# Designing a nanobody against a flavobacterial single-stranded DNA-binding protein

The target was a single-stranded DNA-binding protein from Flavobacteriia, possibly one domain of the full protein. The site was a surface of β-strands and adjoining loops, with a mix of aromatic, aliphatic, polar and charged side chains.

Target sequence: MNHVNLIGKVSSAPTFTQLNDGRKIAKFSMSTKEIYLDAEGKTKTRNNWHLLTAWGRWIKVLEELGQVGSEMAIEGKLVSRFYNSNGQKKYVSEVEVNDIILM

Starting nanobody: EVQLQASGGGLVQAGGSLRLSCAASGSIYAIRSMAWYRQSPGKERELVAKSTFDGTSYADSVKGRFTISNDAAKNTVDLQMNSLKPEDTAVYYCNAEVFTFVGDEDVELNVWGQGTQVTVSS

Folding the sequences together gives this model.
Amino acid sequence: MNHVNLIGKVSSAPTFTQLNDGRKIAKFSMSTKEIYLDAEGKTKTRNNWHLLTAWGRWIKVLEELGQVGSEMAIEGKLVSRFYNSNGQKKYVSEVEVNDIILM
Amino acid sequence: EVQLQASGGGLVQAGGSLRLSCAASGSIYAIRSMAWYRQSPGKERELVAKSTFDGTSYADSVKGRFTISNDAAKNTVDLQMNSLKPEDTAVYYCNAEVFTFVGDEDVELNVWGQGTQVTVSS
């Protein structure tokens, strides 16, 4: 099973590009807030940052409603992609969007 | 192609204020960090302020006087510099770690602006 759920806020404006095969994709990022207890029982907050890829019916949704700060619930899957980072290929985990609920 | 354009430098009297601005251009779909560095002649470039998803940080020498802020919708980062001192004289560089496309390839870049001169006279 490969299933990811995120609830958070858009942290960068979506970028849209057309692939060589004619498909249009959207790339963006989200932040999620985690509240946890440290080893001494004190409440701590941590922000996590996630890369996302969407296509199909979500393109129009993101173009119209995907502003920075928009709160969304995302259902999707975790994928690894190669990124070129300073001349080296590195694995980067991202979420491939299956469903978006605007909140 | 991602480029950073810094602006807002100039000559100011001690105790004055300046606001530096840095705009990132290009197709950027995520920003890991945006930062300001400075370099005085004969010295190493030093981090002044950095903004990430997790918050902001400052060099000890500027805490309480400088404020970094960003506008993720516009891909800009500003540095408000108050209570300027002659020792703040330097070339100020913006820096960003960004994710973008080159063709169909996802790329993470560490990008630097050209720099803007700040001169603080006594």
């Amino acid at each position: 099973m490969n299933h990811v759920n995120l609830i958070g806020k858009v942290s960068s404006a979506p970028t849209f590009t057309q692939l060589n095969d004619g498909r249009k994709i959207a790339k963006f990022s989200m932040s999620t807030k985690e509240i946890y207890l440290d080893a001494e029982g004190k409440t701590k907050t941590r922000n996590n940052w996630h890369l996302l890829t969407a296509w199909g019916r979500w393109i129009k949704v993101l173009e119209e409603l995907g502003q920075v700060g928009s709160e969304m619930a995302i259902e999707g899957k975790l994928v690894s992609r190669f990124y070129n980072s300073n001349g080296q290929k590195k694995y980067v985990s991202e979420v491939e969007v299956n469903d978006i609920i605007l909140m | 192609e991602v480029q950073l354009q810094a602006s807002g430098g100039g000559l100011v009297q001690a105790g004055g204020s300046l606001r530096l601005s840095c705009a990132a251009s290009g197709s950027i779909y995520a920003i890991r960090s945006m930062a300001w560095y400075r370099q005085s002649p004969g010295k190493e470039r030093e981090l002044v302020a950095k903004s990430t998803f997790d918050g902001t940080s400052y060099a000890d020498s500027v805490k309480g006087r400088f404020t970094i802020s960003n506008d993720a919708a516009k891909n800009t980062v500003d540095l408000q510099m108050n209570s300027l001192k002659p020792e703040d004289t330097a070339v100020y560089y913006c820096n960003a770690e960004v994710f973008t496309f080159v063709g169909d390839e996802d790329v993470e870049l560490n990008v630097w602006g050209q720099g803007t001169q700040v001169t603080v006279s006594s």

All structures and changes in binding were computed, and none was checked by experiment. Numbering runs sequentially along each chain rather than following an antibody scheme. Every mutation was in the nanobody, and each mutant was built from and compared with the best design so far.

## CDR1 and the flanks of CDR3

The starting nanobody could not be placed reliably on the target, so its contacts were unknown. The first mutant changed tyrosine 29 to methionine and alanine 30 to tryptophan, both in CDR1. It ranked worse, and its placement remained uncertain.

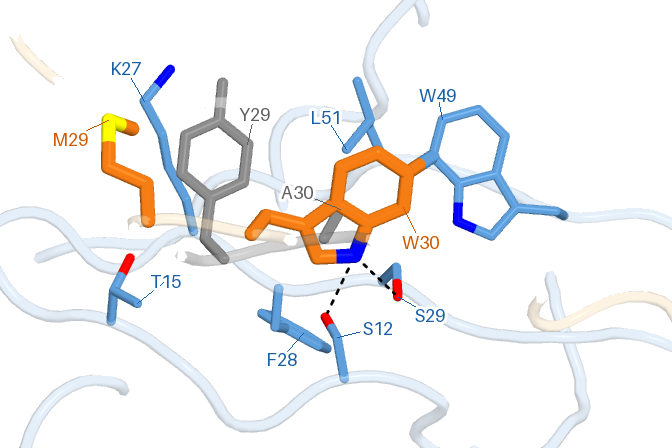
Tyrosine 29 to methionine and alanine 30 to tryptophan near target Lys27 and Trp49, with old side chains gray, new ones orange and target residues blue. Each close-up shows one of several predicted models, with close polar atoms joined by dashes; the text follows the consensus of the predictions, so the two can differ.

Serine 27 to aspartate in CDR1 was paired with asparagine 110 to phenylalanine in CDR3. The pair was predicted to be deleterious, with no dependable model to show why.

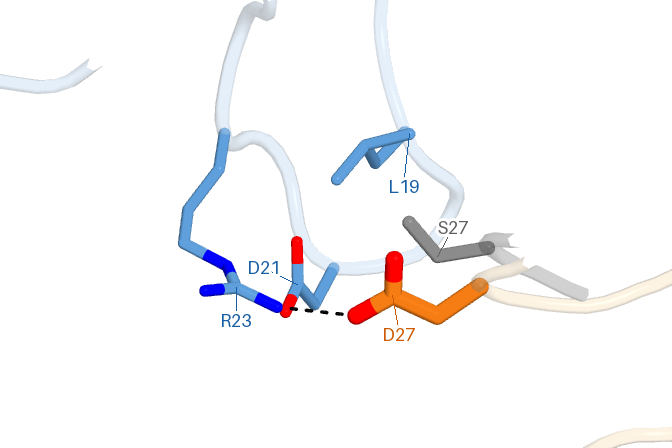
Serine 27 to aspartate, superposed near target Leu19, Asp21 and Arg23.

Isoleucine 28 to valine and phenylalanine 99 to isoleucine made two hydrophobic side chains smaller. This mutant ranked worse, again without a defined binding mode.

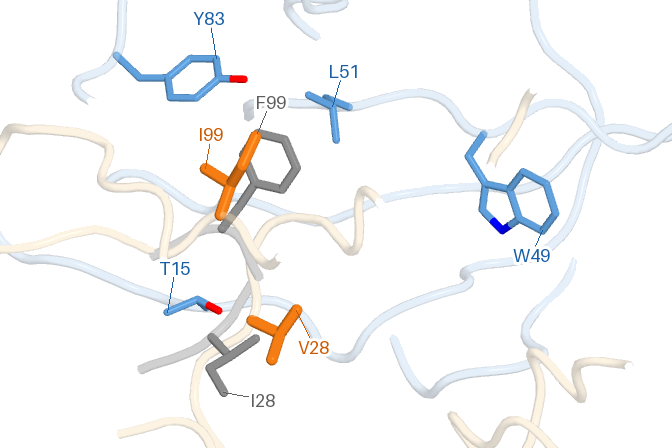
Isoleucine 28 to valine and phenylalanine 99 to isoleucine near target Trp49, Leu51 and Tyr83.

## The acidic stretch of CDR3 and its CDR1 neighbors

Isoleucine 31 to arginine came with aspartate 104 to glutamate. The mutant was predicted to improve binding and became the best design so far, now with a credible position on the target. Glu104 lay against target Leu19 and Asn20, hydrogen-bonding to the side chain and backbone of Asn20, while Arg31 made no lasting contact. Glutamate's extra methylene may have supplied the necessary reach, although the mutations were not tested separately.

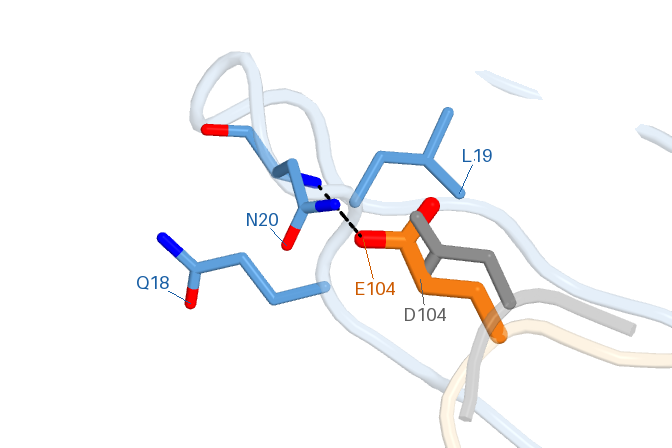
Aspartate 104 to glutamate beside target Gln18, Leu19 and Asn20.

The next mutant combined tyrosine 29 to histidine, glutamate 104 to alanine and glutamate 105 to leucine. Tyr29 had rested on target Thr15, Lys27 and Leu51, Glu104 had held target Asn20, and Glu105 had hydrogen-bonded to target Asn84. The mutant ranked far worse and had no reliable placement. Alanine and leucine lack side-chain hydrogen bonds, and histidine covers less surface than tyrosine, so any of the three could have contributed.

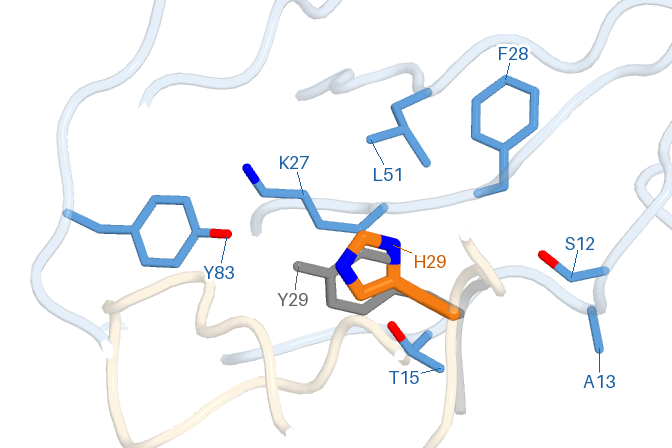
Tyrosine 29 to histidine among target Thr15, Lys27, Leu51 and Tyr83.

Serine 27 to lysine, arginine 31 to proline and valine 107 to leucine altered peripheral positions. Ser27 had grazed target Thr15, Val107 had brushed target Tyr83 and Asn84, and Arg31 had no regular partner. The set was predicted to destabilize the complex severely, leaving no clear binding mode. Such light contacts did not explain this, though proline may have distorted CDR1.

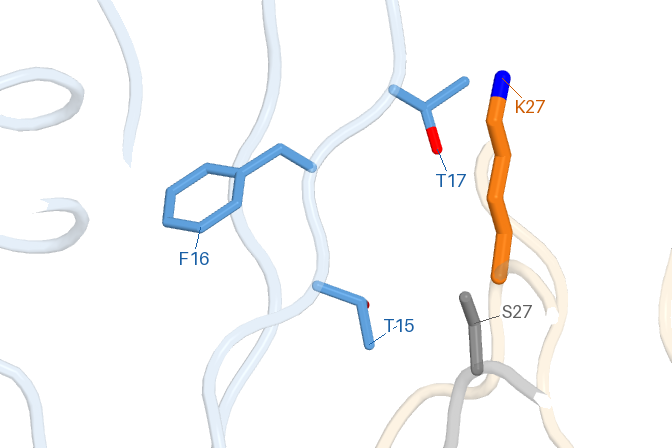
Serine 27 to lysine near target Thr15, Phe16 and Thr17.

## The strand surface around target Lys27

Phenylalanine 101 to serine was combined with aspartate 106 to tryptophan. Phe101 had covered target Thr15, Thr17, Ile25 and Lys27. Asp106 had formed salt bridges with target Lys27 and Arg81 and a backbone hydrogen bond with target Asn84. The pair was predicted to impair binding, and the model became uncertain. Losing a negative charge between two basic residues was a plausible cause, alongside the lost ring.

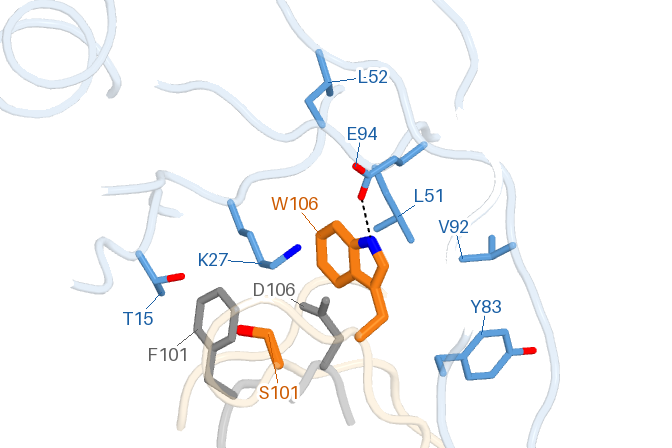
Phenylalanine 101 to serine and aspartate 106 to tryptophan near target Thr15, Lys27 and Tyr83.

Aspartate 54 to alanine, in CDR2, accompanied phenylalanine 101 to threonine. Asp54 had only skimmed target Arg46 and Asn47, whereas Phe101 had lain across the strands. The mutant ranked better, and both mutations were carried forward. Ala54 had no steady partner, and Thr101 just reached target Thr17 and Lys27. Elsewhere, Tyr29 gained a hydrogen bond to target Tyr83 and Asp106 settled against target Lys27, while Phe53 and Glu105 lost some packing. This rearrangement may have offset the smaller side chains, but the contacts gave no clear explanation.

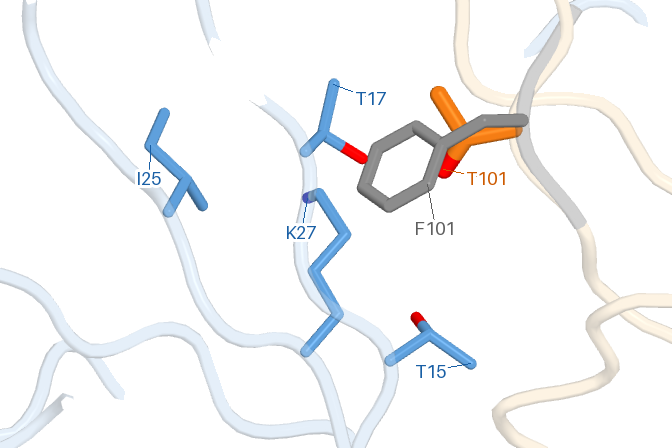
Phenylalanine 101 to threonine over target Thr15, Thr17, Ile25 and Lys27.

Isoleucine 28 to leucine was tried with tyrosine 29 to tryptophan. Ile28 had lightly touched target Ala13 and Thr15, while Tyr29 had joined its packing on the strands to the Tyr83 hydrogen bond. The mutant was predicted to be deleterious. Leu28 behaved like isoleucine. Trp29 packed on target Thr15, Lys27 and Tyr83 and made a backbone hydrogen bond to target Ser12, but lost the Leu51 contact and the Tyr83 hydrogen bond. Glu108 gained a backbone bond to target Asn86, yet Glu104 lost its bonds to target Asn20, suggesting that the bulkier ring had shifted the nanobody.

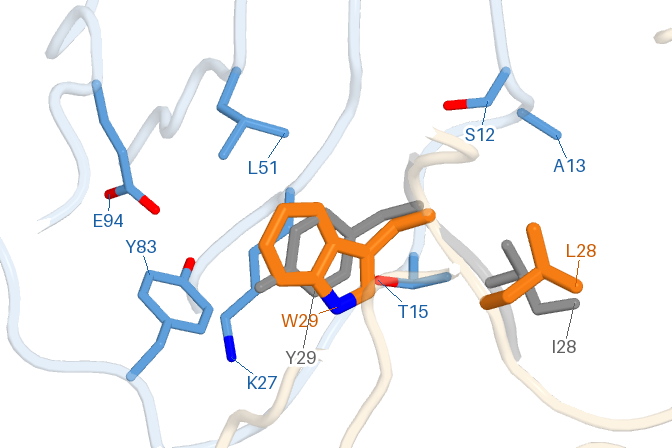
Isoleucine 28 to leucine and tyrosine 29 to tryptophan near target Ala13, Thr15, Lys27 and Tyr83.

## The aromatic patch and the edge at target Asn84

Tyrosine 29 to histidine returned, now with phenylalanine 99 to tryptophan. Phe99 had nestled against target Trp49, Leu51 and Tyr83, sharing the last two with Tyr29. The mutant ranked far worse and could not be positioned with confidence. Resizing both rings probably spoiled their fit on this hydrophobic patch.

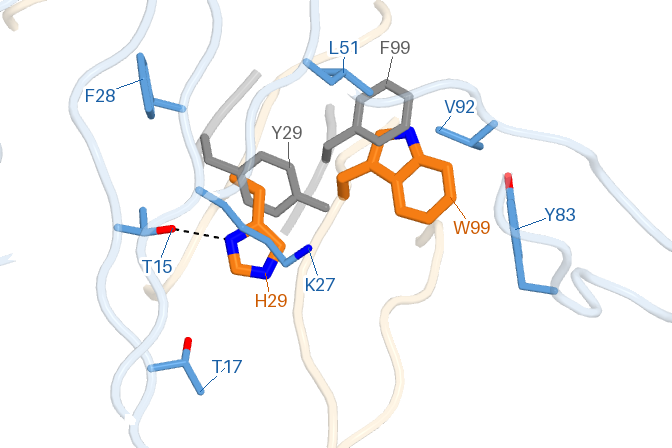
Tyrosine 29 to histidine and phenylalanine 99 to tryptophan near target Lys27, Leu51 and Tyr83.

Serine 27 to aspartate and threonine 101 to alanine replaced residues with only glancing contacts, the former on target Thr15 and the latter on target Thr17 and Lys27. Binding was predicted to be greatly impaired, and the placement became unreliable. The contacts did not account for so large an effect.

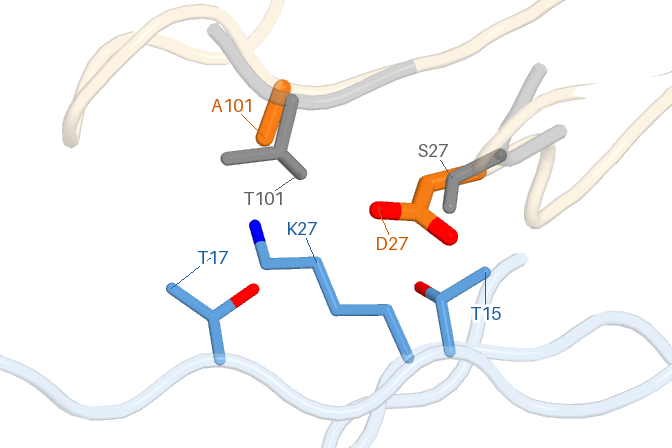
Serine 27 to aspartate and threonine 101 to alanine near target Thr15, Thr17 and Lys27.

Tyrosine 29 to aspartate was paired with glutamate 108 to serine. Tyr29 had covered the strands, while Glu108 had hydrogen-bonded to target Asn84 and Ser85 and formed a salt bridge with target Lys90. The pair was predicted to be strongly deleterious, with no trustworthy model. Aspartate could not supply aromatic packing, and serine lacked glutamate's reach and charge, so both may have mattered.

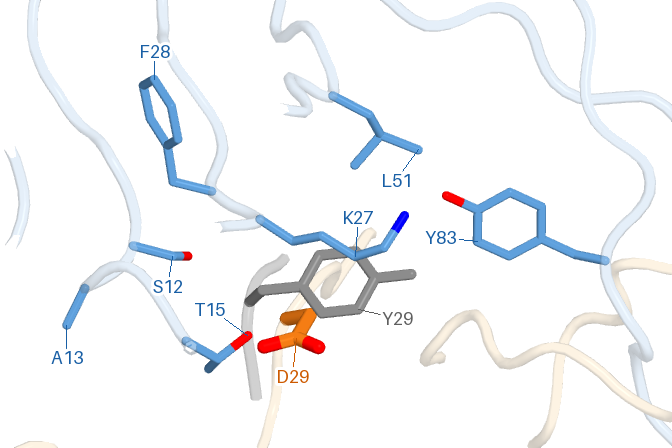
Tyrosine 29 to aspartate, superposed among target Thr15, Lys27, Leu51 and Tyr83.

Serine 27 to aspartate, at the rim by target Thr15, was then joined by phenylalanine 99 to valine on the Trp49 patch. This mutant ranked far worse and lacked a clear orientation. Valine probably left the patch poorly covered, although Asp27 had also appeared only in mutants that ranked worse.

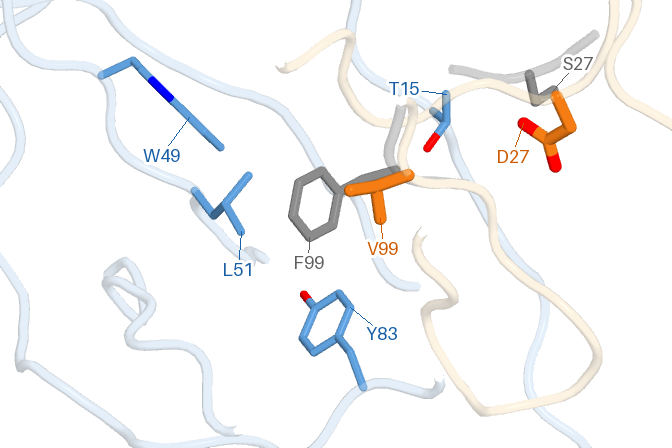
Serine 27 to aspartate and phenylalanine 99 to valine, superposed near target Thr15, Trp49, Leu51 and Tyr83.

Arginine 31 to leucine accompanied glutamate 108 to serine. Arg31 had only grazed target Ser12, whereas Glu108 had engaged target Ser85 and Lys90. The mutations were predicted to destabilize the complex greatly, and its geometry became uncertain. Glu108 had more contacts to lose, making it the likelier cause.

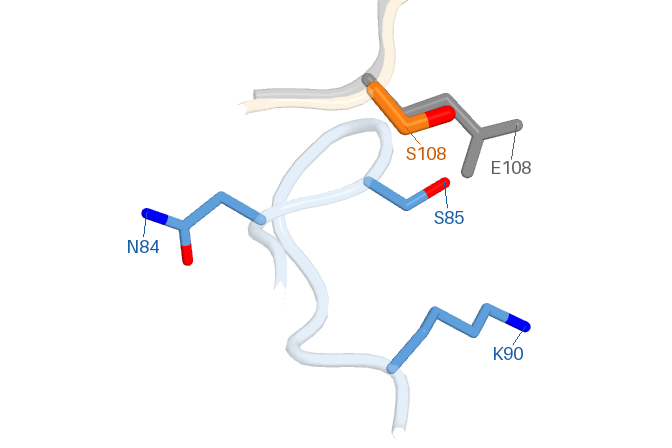
Glutamate 108 to serine beside target Asn84, Ser85 and Lys90.

## CDR3 near target Thr17 and the neighboring CDR1

Arginine 31 to isoleucine, glutamate 97 to arginine and threonine 101 to phenylalanine were made together. Arg31 and Thr101 had touched the target lightly, and Glu97 had no consistent contact. The mutant ranked far worse, with no dependable placement. The contacts offered no reason, though reversing the charge at the base of CDR3 might have disturbed the loop.

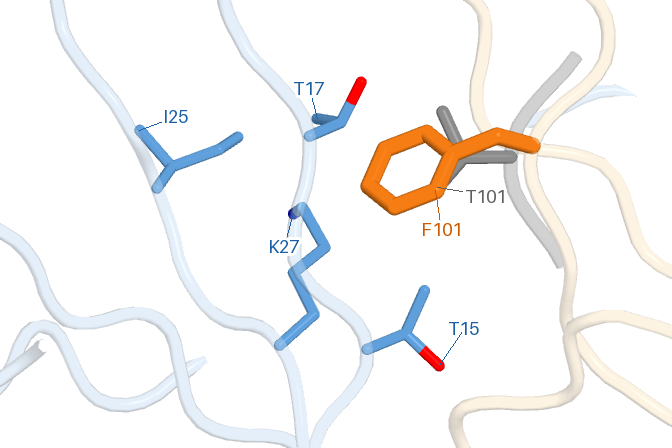
Threonine 101 to phenylalanine over target Thr15, Thr17, Ile25 and Lys27.

Another mutant carried tyrosine 29 to aspartate, glycine 103 to leucine and aspartate 106 to phenylalanine. Gly103 had skimmed target Thr17, while Tyr29 and Asp106 had both engaged target Lys27 and Tyr83. The set was predicted to impair binding severely and yielded no reliable binding mode. Removing both the tyrosine ring and the salt bridges of Asp106 probably stripped the center of the interface.

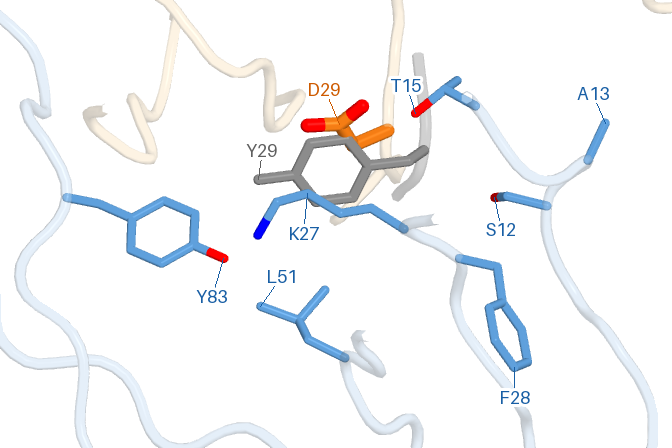
Tyrosine 29 to aspartate, superposed near target Ser12, Thr15, Lys27 and Leu51.

Arginine 31 to isoleucine and threonine 101 to phenylalanine were next combined with glycine 103 to asparagine. All three old residues had made only marginal contacts, with target Ser12, Thr17 or Lys27. The mutant was predicted to be beneficial and became the best design so far. Phe101 spread over target Thr17, Leu19, Ile25 and Lys27, Ile31 brushed target Trp49, and Asn103 had no stable partner. Tyr29 lost its contact with target Leu51 but regained a backbone hydrogen bond to target Ser12, and Glu105 packed on target Asn84 again.

The same Ile31 and Phe101 had fared poorly alongside Arg97. The difference therefore lay in keeping Glu97, adding Asn103, or both, perhaps through the shape of CDR3.

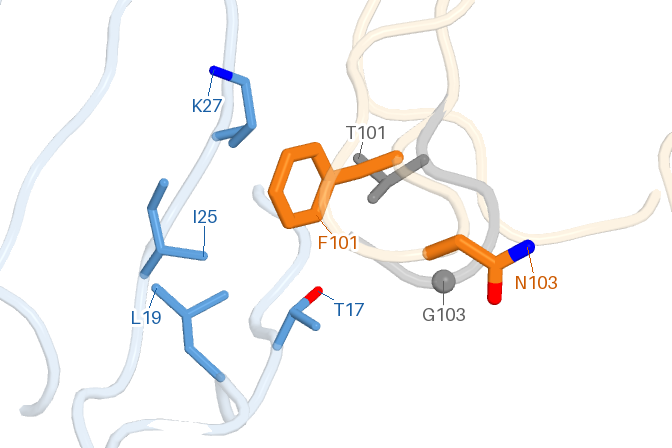
Threonine 101 to phenylalanine and glycine 103 to asparagine near target Thr17, Leu19, Ile25 and Lys27.

Tyrosine 29 to phenylalanine, glutamate 104 to aspartate and asparagine 110 to aspartate were all chemically modest changes. Tyr29 had lain on target Thr15, Lys27 and Phe28, Glu104 had hydrogen-bonded to target Asn20, and Asn110 had just reached target Asn86. The mutant ranked far worse and could not be placed reliably. This was consistent with position 104 needing glutamate's length, but the lost hydroxyl or added charge could also have been responsible.

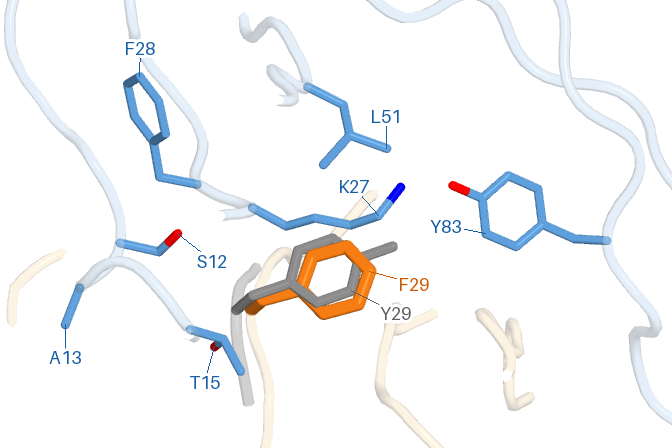
Tyrosine 29 to phenylalanine among target Thr15, Lys27 and Phe28.

## The whole interface

The best design overall was the mutant that introduced Asn103: EVQLQASGGGLVQAGGSLRLSCAASGSIYAIRSMAWYRQSPGKERELVAKSTFAGTSYADSVKGRFTISNDAAKNTVDLQMNSLKPEDTAVYYCNAEVFTFVNEEDVELNVWGQGTQVTVSS

It ranked far better than the start, with moderate confidence in the modelled interface. Because positions 31 and 101 had reverted, only three mutations remained: aspartate 54 to alanine, glycine 103 to asparagine and aspartate 104 to glutamate.

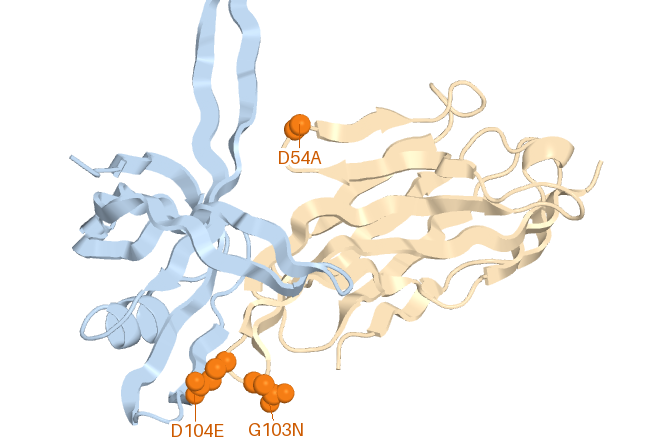
The final complex, with the target pale blue, the nanobody pale orange and side chains that differ from the start as orange spheres.

Since no mutation was tested alone, the preferences at single positions were inferences. The predictions favored aromatic cover for the target's strands, with Tyr29 over target Thr15 and Lys27 and Phe99 against target Trp49, Leu51 and Tyr83. Ala30 and Phe53 added packing on target Trp49. Position 101 appeared more flexible, since phenylalanine and threonine each featured in improved designs.

The predictions also favored an acidic CDR3, with Glu104 reaching target Asn20, Asp106 pairing with target Lys27, and Asp106 and Glu108 making backbone hydrogen bonds along target Asn84 to Asn86. Two like-charge approaches remained, nanobody Arg32 near target Lys90 and nanobody Asp106 near target Glu94. The predictions argued against replacing Tyr29 or Phe99, shortening or neutralizing those acidic side chains, and placing aspartate at 27, proline at 31 or arginine at 97.